Designing a nanobody against Nocardia recombination endonuclease VII

The target was recombination endonuclease VII from Nocardia, possibly a single domain of it.

Target sequence: MHRYGITRDQYEQLYDQQGGICRICGHPPEGRPLVVDHCHLSDPVRVRALLCANCNAALGLLREDPAVMVRAAEYIGSQLAA

Starting nanobody, numbered sequentially rather than by an antibody scheme: QVQLQESGGGLVQAGGSLRLSCAASGSTDDIHLYGWYRQAPGKEREFVAGITRRGTTNYADSVKGRFTISRDNAKNTVYLQMNSLKPEDTAVYYCAVEIIVFPDDGSVPSEAKMYWGQGTQVTVSS

Backbone model:
Amino acid sequence: MHRYGITRDQYEQLYDQQGGICRICGHPPEGRPLVVDHCHLSDPVRVRALLCANCNAALGLLREDPAVMVRAAEYIGSQLAA
Amino acid sequence: QVQLQESGGGLVQAGGSLRLSCAASGSTDDIHLYGWYRQAPGKEREFVAGITRRGTTNYADSVKGRFTISRDNAKNTVYLQMNSLKPEDTAVYYCAVEIIVFPDDGSVPSEAKMYWGQGTQVTVSS
């Protein structure tokens, strides 16, 4: 709880709970392990889930702002609905 | 090294069923995930279903309620029961396994190794 990392057992528990897939996109990684995602808003920093590298990077690029993420999904969804 | 052998593919009419099998051999004790993937002509390979070493299952949305993944630990074999098949399920189906590699210090993994079968064709006709 006071540490930034997790143990192997904690990692494997999250992996199993998520069914071996990224918590966001639902895909297993190919060749790169799922990365530990942290909530930096909590004190201490809290582990949220395991994510693929791409989803983890995408959260950071959208500044972990849920409103922006919802608008991005709406934007893409309007382009696909045709 | 892990070697995978798929079987059970074939031609089936829409609404029919098939059961795919994947037998794993070699260094199977460290497998963290057994998975089924598929690739239709002209499309990227997609995840279909997976089962962890403790039995947690996951499915792509397009197959939920129609496909069931299961595992026989004694035989190191994973199965995909495919019911209510549709023409859009036509693809080469691949078995794959993932092994997570942890460093000696027991922290987060350094590597995820994927081993793939050669694939089995499933064709669903109207």

All structures and binding outcomes described here were computed, and none was measured.

Round 1. The first mutations were N58F + F102Y. In the binder's CDR2, N58 had hydrogen-bonded to the backbone of target Q18 and G19 and touched I21, while F102 in CDR3 had rested on target R8, Y11 and E12. The pair was predicted to be harmful, and the starting design remained the incumbent. F58 lay against Q18 and G19 but could not hydrogen-bond to them, and Y102 bonded to E12 while losing Y11. Either loss might have contributed.

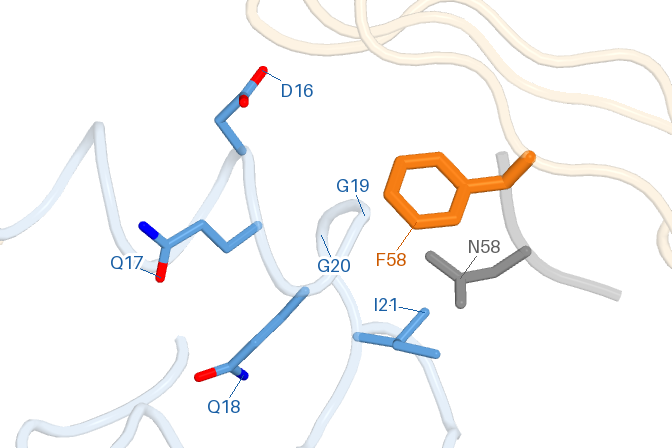
N58F beside target residues D16 to I21, with the old side chain in gray, the new one in orange and the target in blue. In every panel, a dashed line is a polar contact in that particular model; the text counts only contacts that most of the models share.

Round 2. T52H + E98S replaced a CDR2 threonine that had hydrogen-bonded to target D16 and touched G19, and a CDR3 glutamate that had bonded to target Y15 and touched P29. Predicted binding was about the same, so the incumbent stayed. The binder shifted, leaving H52 only grazing E12 and D16, while S98 kept a bond to Y15. Binder H32 moved its hydrogen bond from E12 to D16, which may have compensated for the threonine.

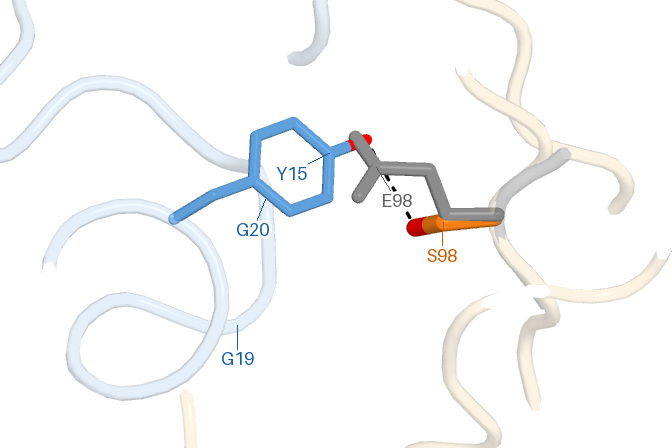
E98S near target Y15, G19 and G20, with the old binder overlaid on the new pose.

Round 3. D30S altered a CDR1 residue that had no consistent contact with the target. It was predicted to be harmless but was not kept. The serine made no lasting contact either. A salt bridge between binder R45 and target E30 disappeared, suggesting that this framework interaction contributed little.

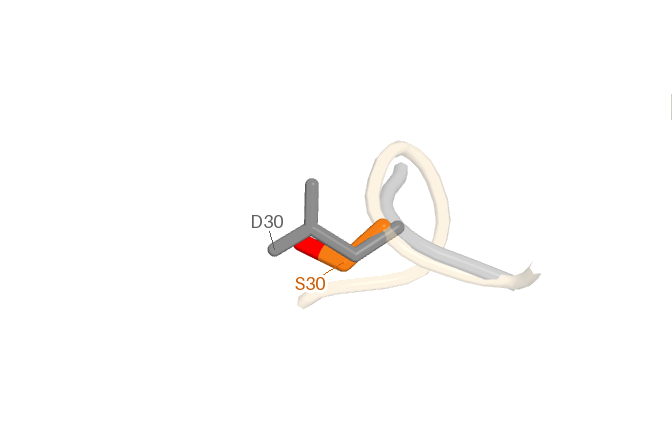
D30S, with no target residue near enough to be drawn.

Round 4. In T52R + E111L, the binder's partner for target D16 was replaced along with a CDR3 glutamate that had only brushed target P33. The variant underperformed by a wide margin in silico and was dropped. It had no reliable placement on the target, so no new contacts could be assigned. Arginine can pair with aspartate, but it may have been too long for the space threonine occupied. An effect of E111L could not be excluded.

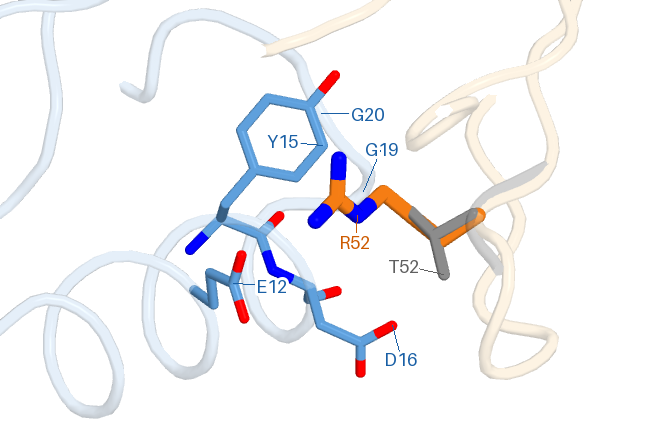
T52R near target E12, Y15, D16, G19 and G20, with the variant overlaid on the earlier pose.

Round 5. S107D put a negative charge in CDR3, where serine had made glancing contact with target I6, T7 and R8. The prediction hardly moved, and the incumbent stood. D107 hydrogen-bonded to target H2 and touched T7, and binder V108 reached target Y4 and Y11. These gains may have been offset by losses elsewhere, including the bond from binder H32 to target E12.

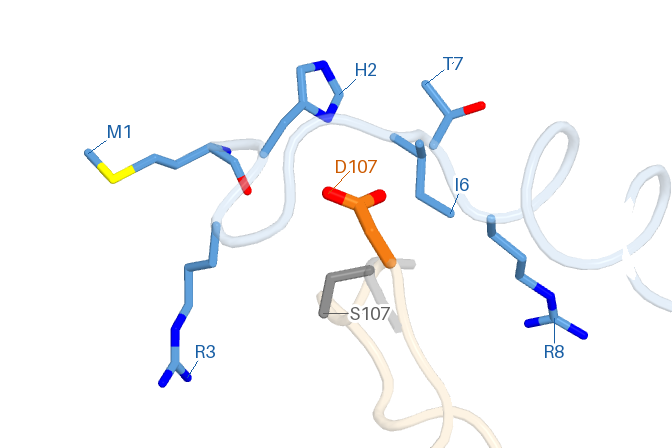
S107D beside target M1, H2, R3, I6, T7 and R8.

Round 6. I100V shortened a CDR3 side chain that had leaned on target Y15. The mutation was neutral in silico and was not adopted. Valine still reached the tyrosine, so a slightly smaller branched hydrophobic residue apparently sufficed.

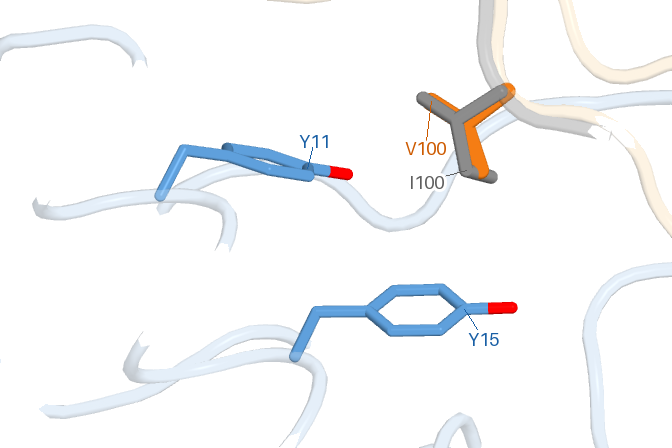
I100V beside target Y11 and Y15.

Round 7. N58K replaced the binder asparagine that had bonded to the backbone of target Q18 and G19. It was predicted neither to improve nor to impair binding, and the incumbent was unchanged. Lysine lost those bonds but lay along Q18, G19 and I21. The bonds were therefore probably dispensable when a flexible side chain with a water-friendly tip could cover the same surface.

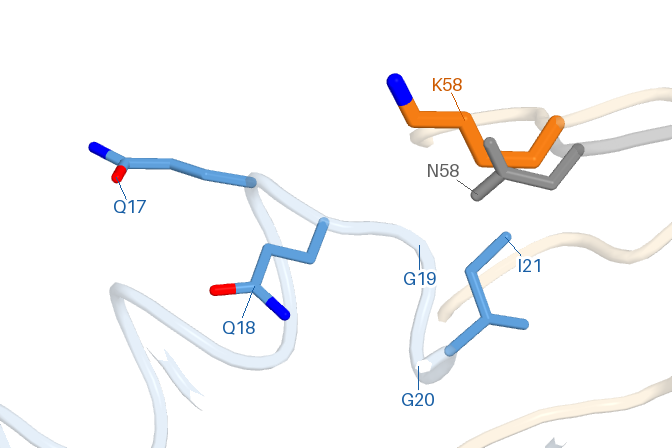
N58K beside target residues Q17 to I21.

Round 8. E98H changed the CDR3 glutamate that had hydrogen-bonded to target Y15 and touched P29. This variant outperformed the incumbent in silico and took its place. H98 settled against target P28, as did binder L33, while binder Y37 lost that contact and the R45 salt bridge to target E30 vanished. A flat, largely uncharged ring plausibly suited the nonpolar proline surface better than a carboxylate did, even at the cost of the Y15 bond.

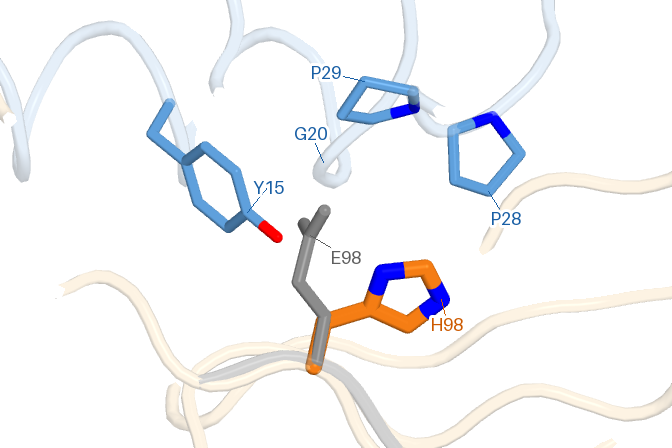
E98H beside target Y15, G20, P28 and P29.

Round 9. With H98 in place, N58L exchanged the asparagine, still bonded to the backbone of target Q18 and G19 and touching I21, for a nonpolar residue of similar size. It was predicted to impair binding severely and was discarded. L58 touched Q18 and G19 but missed I21. Binder L33 also lost target G20 and P28, and binder H32 lost its bond to E12. Since lysine had been tolerated, missing backbone bonds were not a sufficient explanation. A branched, wholly nonpolar side chain may have fitted poorly against this polar backbone and displaced the binder.

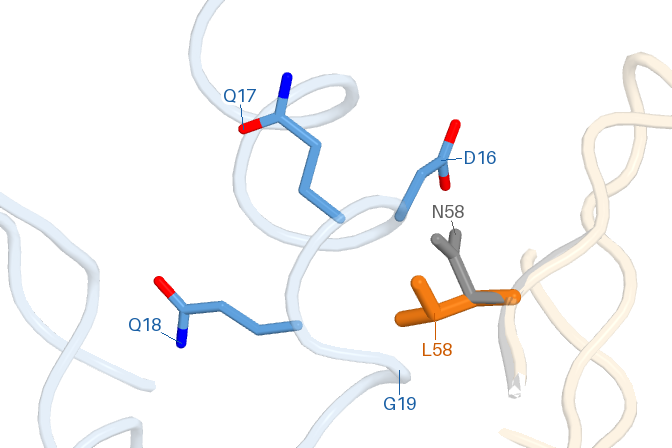
N58L near target residues D16 to G19, with the old binder overlaid on the new pose.

Round 10. L33D + T52R placed charges at a CDR1 leucine that had contacted target Y15, G20 and P28 and at the CDR2 threonine bonded to target D16. The combination was predicted to be very harmful, and the incumbent remained. No dependable binding arrangement emerged. Burying aspartate against a nonpolar patch would be costly, and T52R had also been present in the steep decline of round 4, so either mutation could have been responsible.

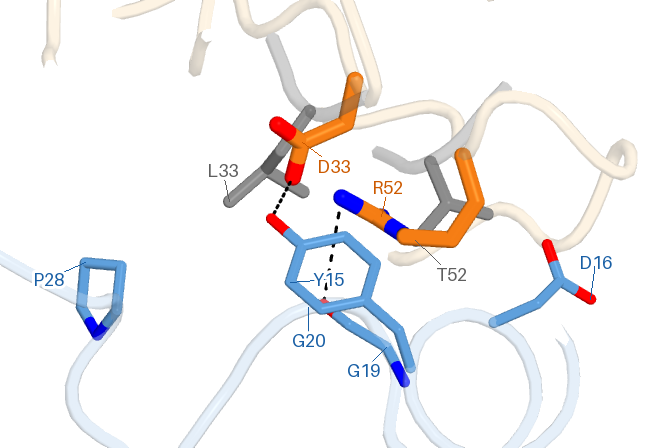
T52R and L33D near target Y15, D16, G19, G20 and P28.

Round 11. H32Y + N58S changed a CDR1 histidine that had hydrogen-bonded to target E12 and touched Y15, together with the CDR2 asparagine beside target Q18, G19 and I21. Predicted binding improved, and both mutations joined H98 in the new incumbent. Y32 hydrogen-bonded to R8 as well as E12 and lay against E12 and Y15. S58 kept a bond to the G19 backbone and the contact with I21. Tyrosine's longer reach and serine's compact hydroxyl both seemed to suit their sites, but neither mutation was tested alone.

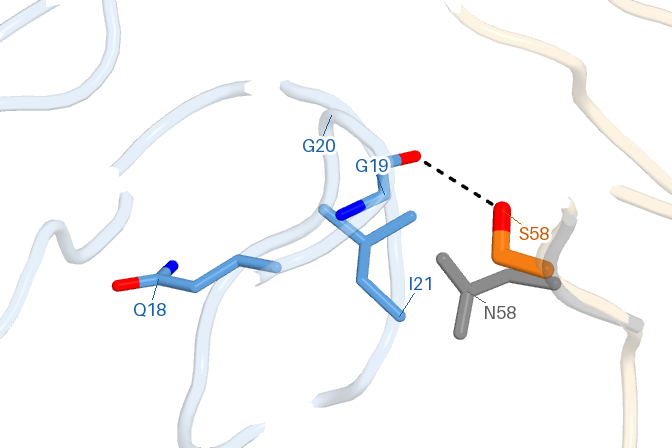
N58S beside target residues Q18 to I21.

Round 12. S107D + A112M changed CDR3 in two places. S107 had by then formed a backbone-to-backbone hydrogen bond with target R8, and A112 had touched target R32 and P33. The pair was predicted to be harmless, with no gain to carry forward. D107 rested on I6 and T7 without the R8 bond, while M112 spread across target P29, E30, G31 and P33. Extra contact with this probably exposed loop may have been worth little, or may have been offset at position 107.

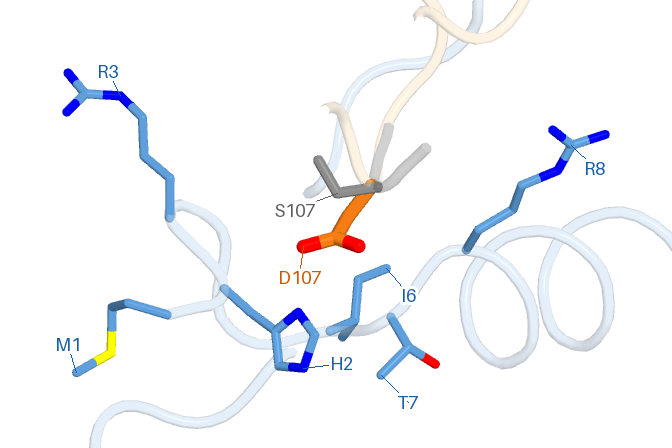
S107D alongside target M1, H2, R3, I6, T7 and R8.

Round 13. I100G + D105S removed the CDR3 side chain that had leaned on target Y15 and changed an aspartate with no regular target partner. The variant underperformed in silico and was set aside. Neither new residue held a contact with the target. The likelier cause was I100G, since glycine gave up the nonpolar contact that valine had preserved and may also have loosened the loop.

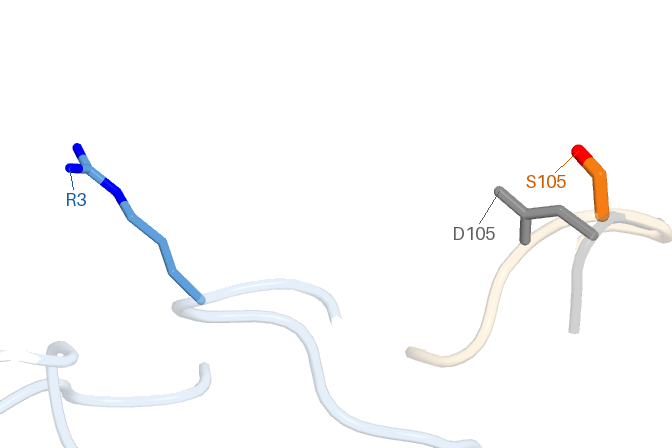
D105S near target R3.

Round 14. S107D was tried alone on the incumbent, whose serine shared a backbone hydrogen bond with target R8. Again, predicted binding stayed level, and serine was retained. D107 bonded to target H2 and touched T7 instead, apparently exchanging one modest interaction for another.

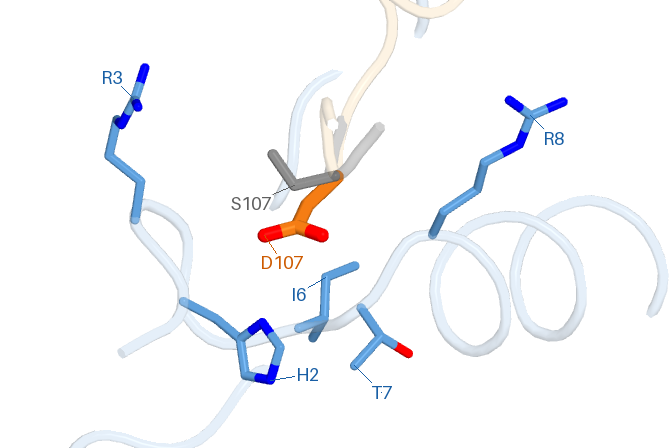
S107D beside target H2, R3, I6, T7 and R8.

Round 15. F102Q substituted a polar amide for the CDR3 ring that had covered target R8, Y11 and E12. The mutation was predicted to impair binding and was not kept. Q102 touched only R8, and binder Y32 lost its hydrogen bond to that arginine. Phenylalanine probably supplied a broad nonpolar face for this stretch of helix. The tyrosine in round 1 had also lost Y11, consistent with that contact mattering.

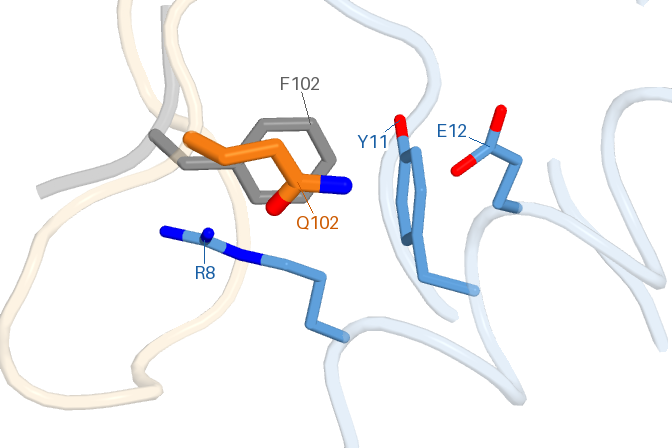
F102Q beside target R8, Y11 and E12.

Round 16. D105G removed a CDR3 side chain that had no persistent contact with the target. It was predicted to be harmless and left the incumbent in place. Glycine made no steady contact either. This tolerance supported the inference that I100G, rather than D105S, had caused the decline in round 13.

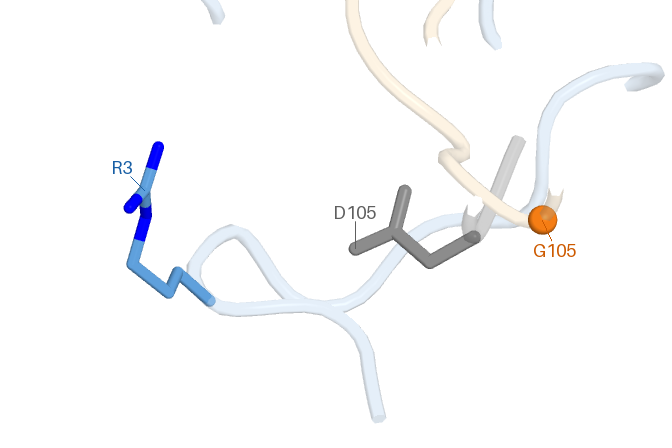
D105G near target R3.

Round 17. L33V shortened the CDR1 leucine that had rested on target G20 and P28. The variant fell far below the incumbent in silico and was rejected. V33 touched Y15 instead, while binder Y32 lost its bond to target R8, binder T56 left G19, and binder S58 left I21. Leucine's reach may have helped seat both CDR1 and CDR2, which would explain why so small a change had such wide effects.

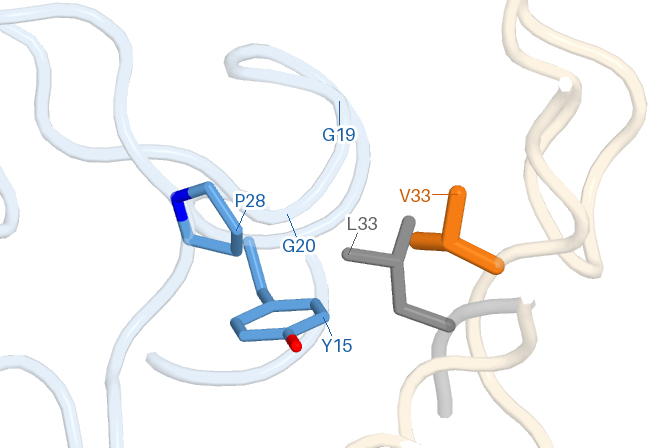
L33V beside target Y15, G19, G20 and P28.

The best design overall was the incumbent from round 11, carrying H32Y + N58S + E98H. It was predicted to bind far better than the starting nanobody, with moderate confidence in the modelled interface.

Final sequence: QVQLQESGGGLVQAGGSLRLSCAASGSTDDIYLYGWYRQAPGKEREFVAGITRRGTTSYADSVKGRFTISRDNAKNTVYLQMNSLKPEDTAVYYCAVHIIVFPDDGSVPSEAKMYWGQGTQVTVSS

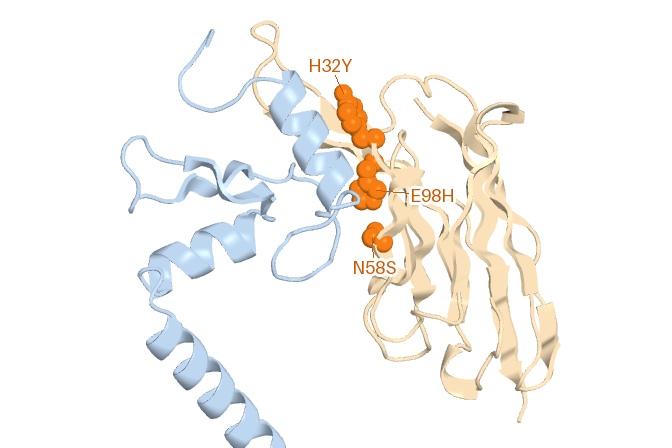
The final complex, with the target in pale blue, the binder in pale orange and the side chains that differ from the start as orange spheres.

The predictions favored a binder that covered the target's helical face from R8 to D16 and the adjoining loop residues G19, G20, I21 and P28. Along the helix, they favored phenylalanine at binder position 102 over target R8, Y11 and E12, and isoleucine or valine at 100 against Y15. Binder Y32 supplied hydrogen bonds to R8 and E12, while the small hydroxyl side chains of binder T52 and T56 engaged D16.

Against the target's loops, the predictions favored leucine at binder position 33 and histidine at 98, both meeting P28 alongside framework F47, which was never varied. Position 58 accepted polar side chains, and the best design had serine there, though its benefit could not be separated from that of Y32. Changes at binder positions 30, 105, 107 and 112 offered no predicted gain.

The clearest substitutions to avoid were valine at 33, leucine at 58 and glutamine at 102, each predicted to be harmful on its own. Arginine at 52, aspartate at 33, phenylalanine at 58, glycine at 100 and tyrosine at 102 were also suspect, but appeared only in paired mutations.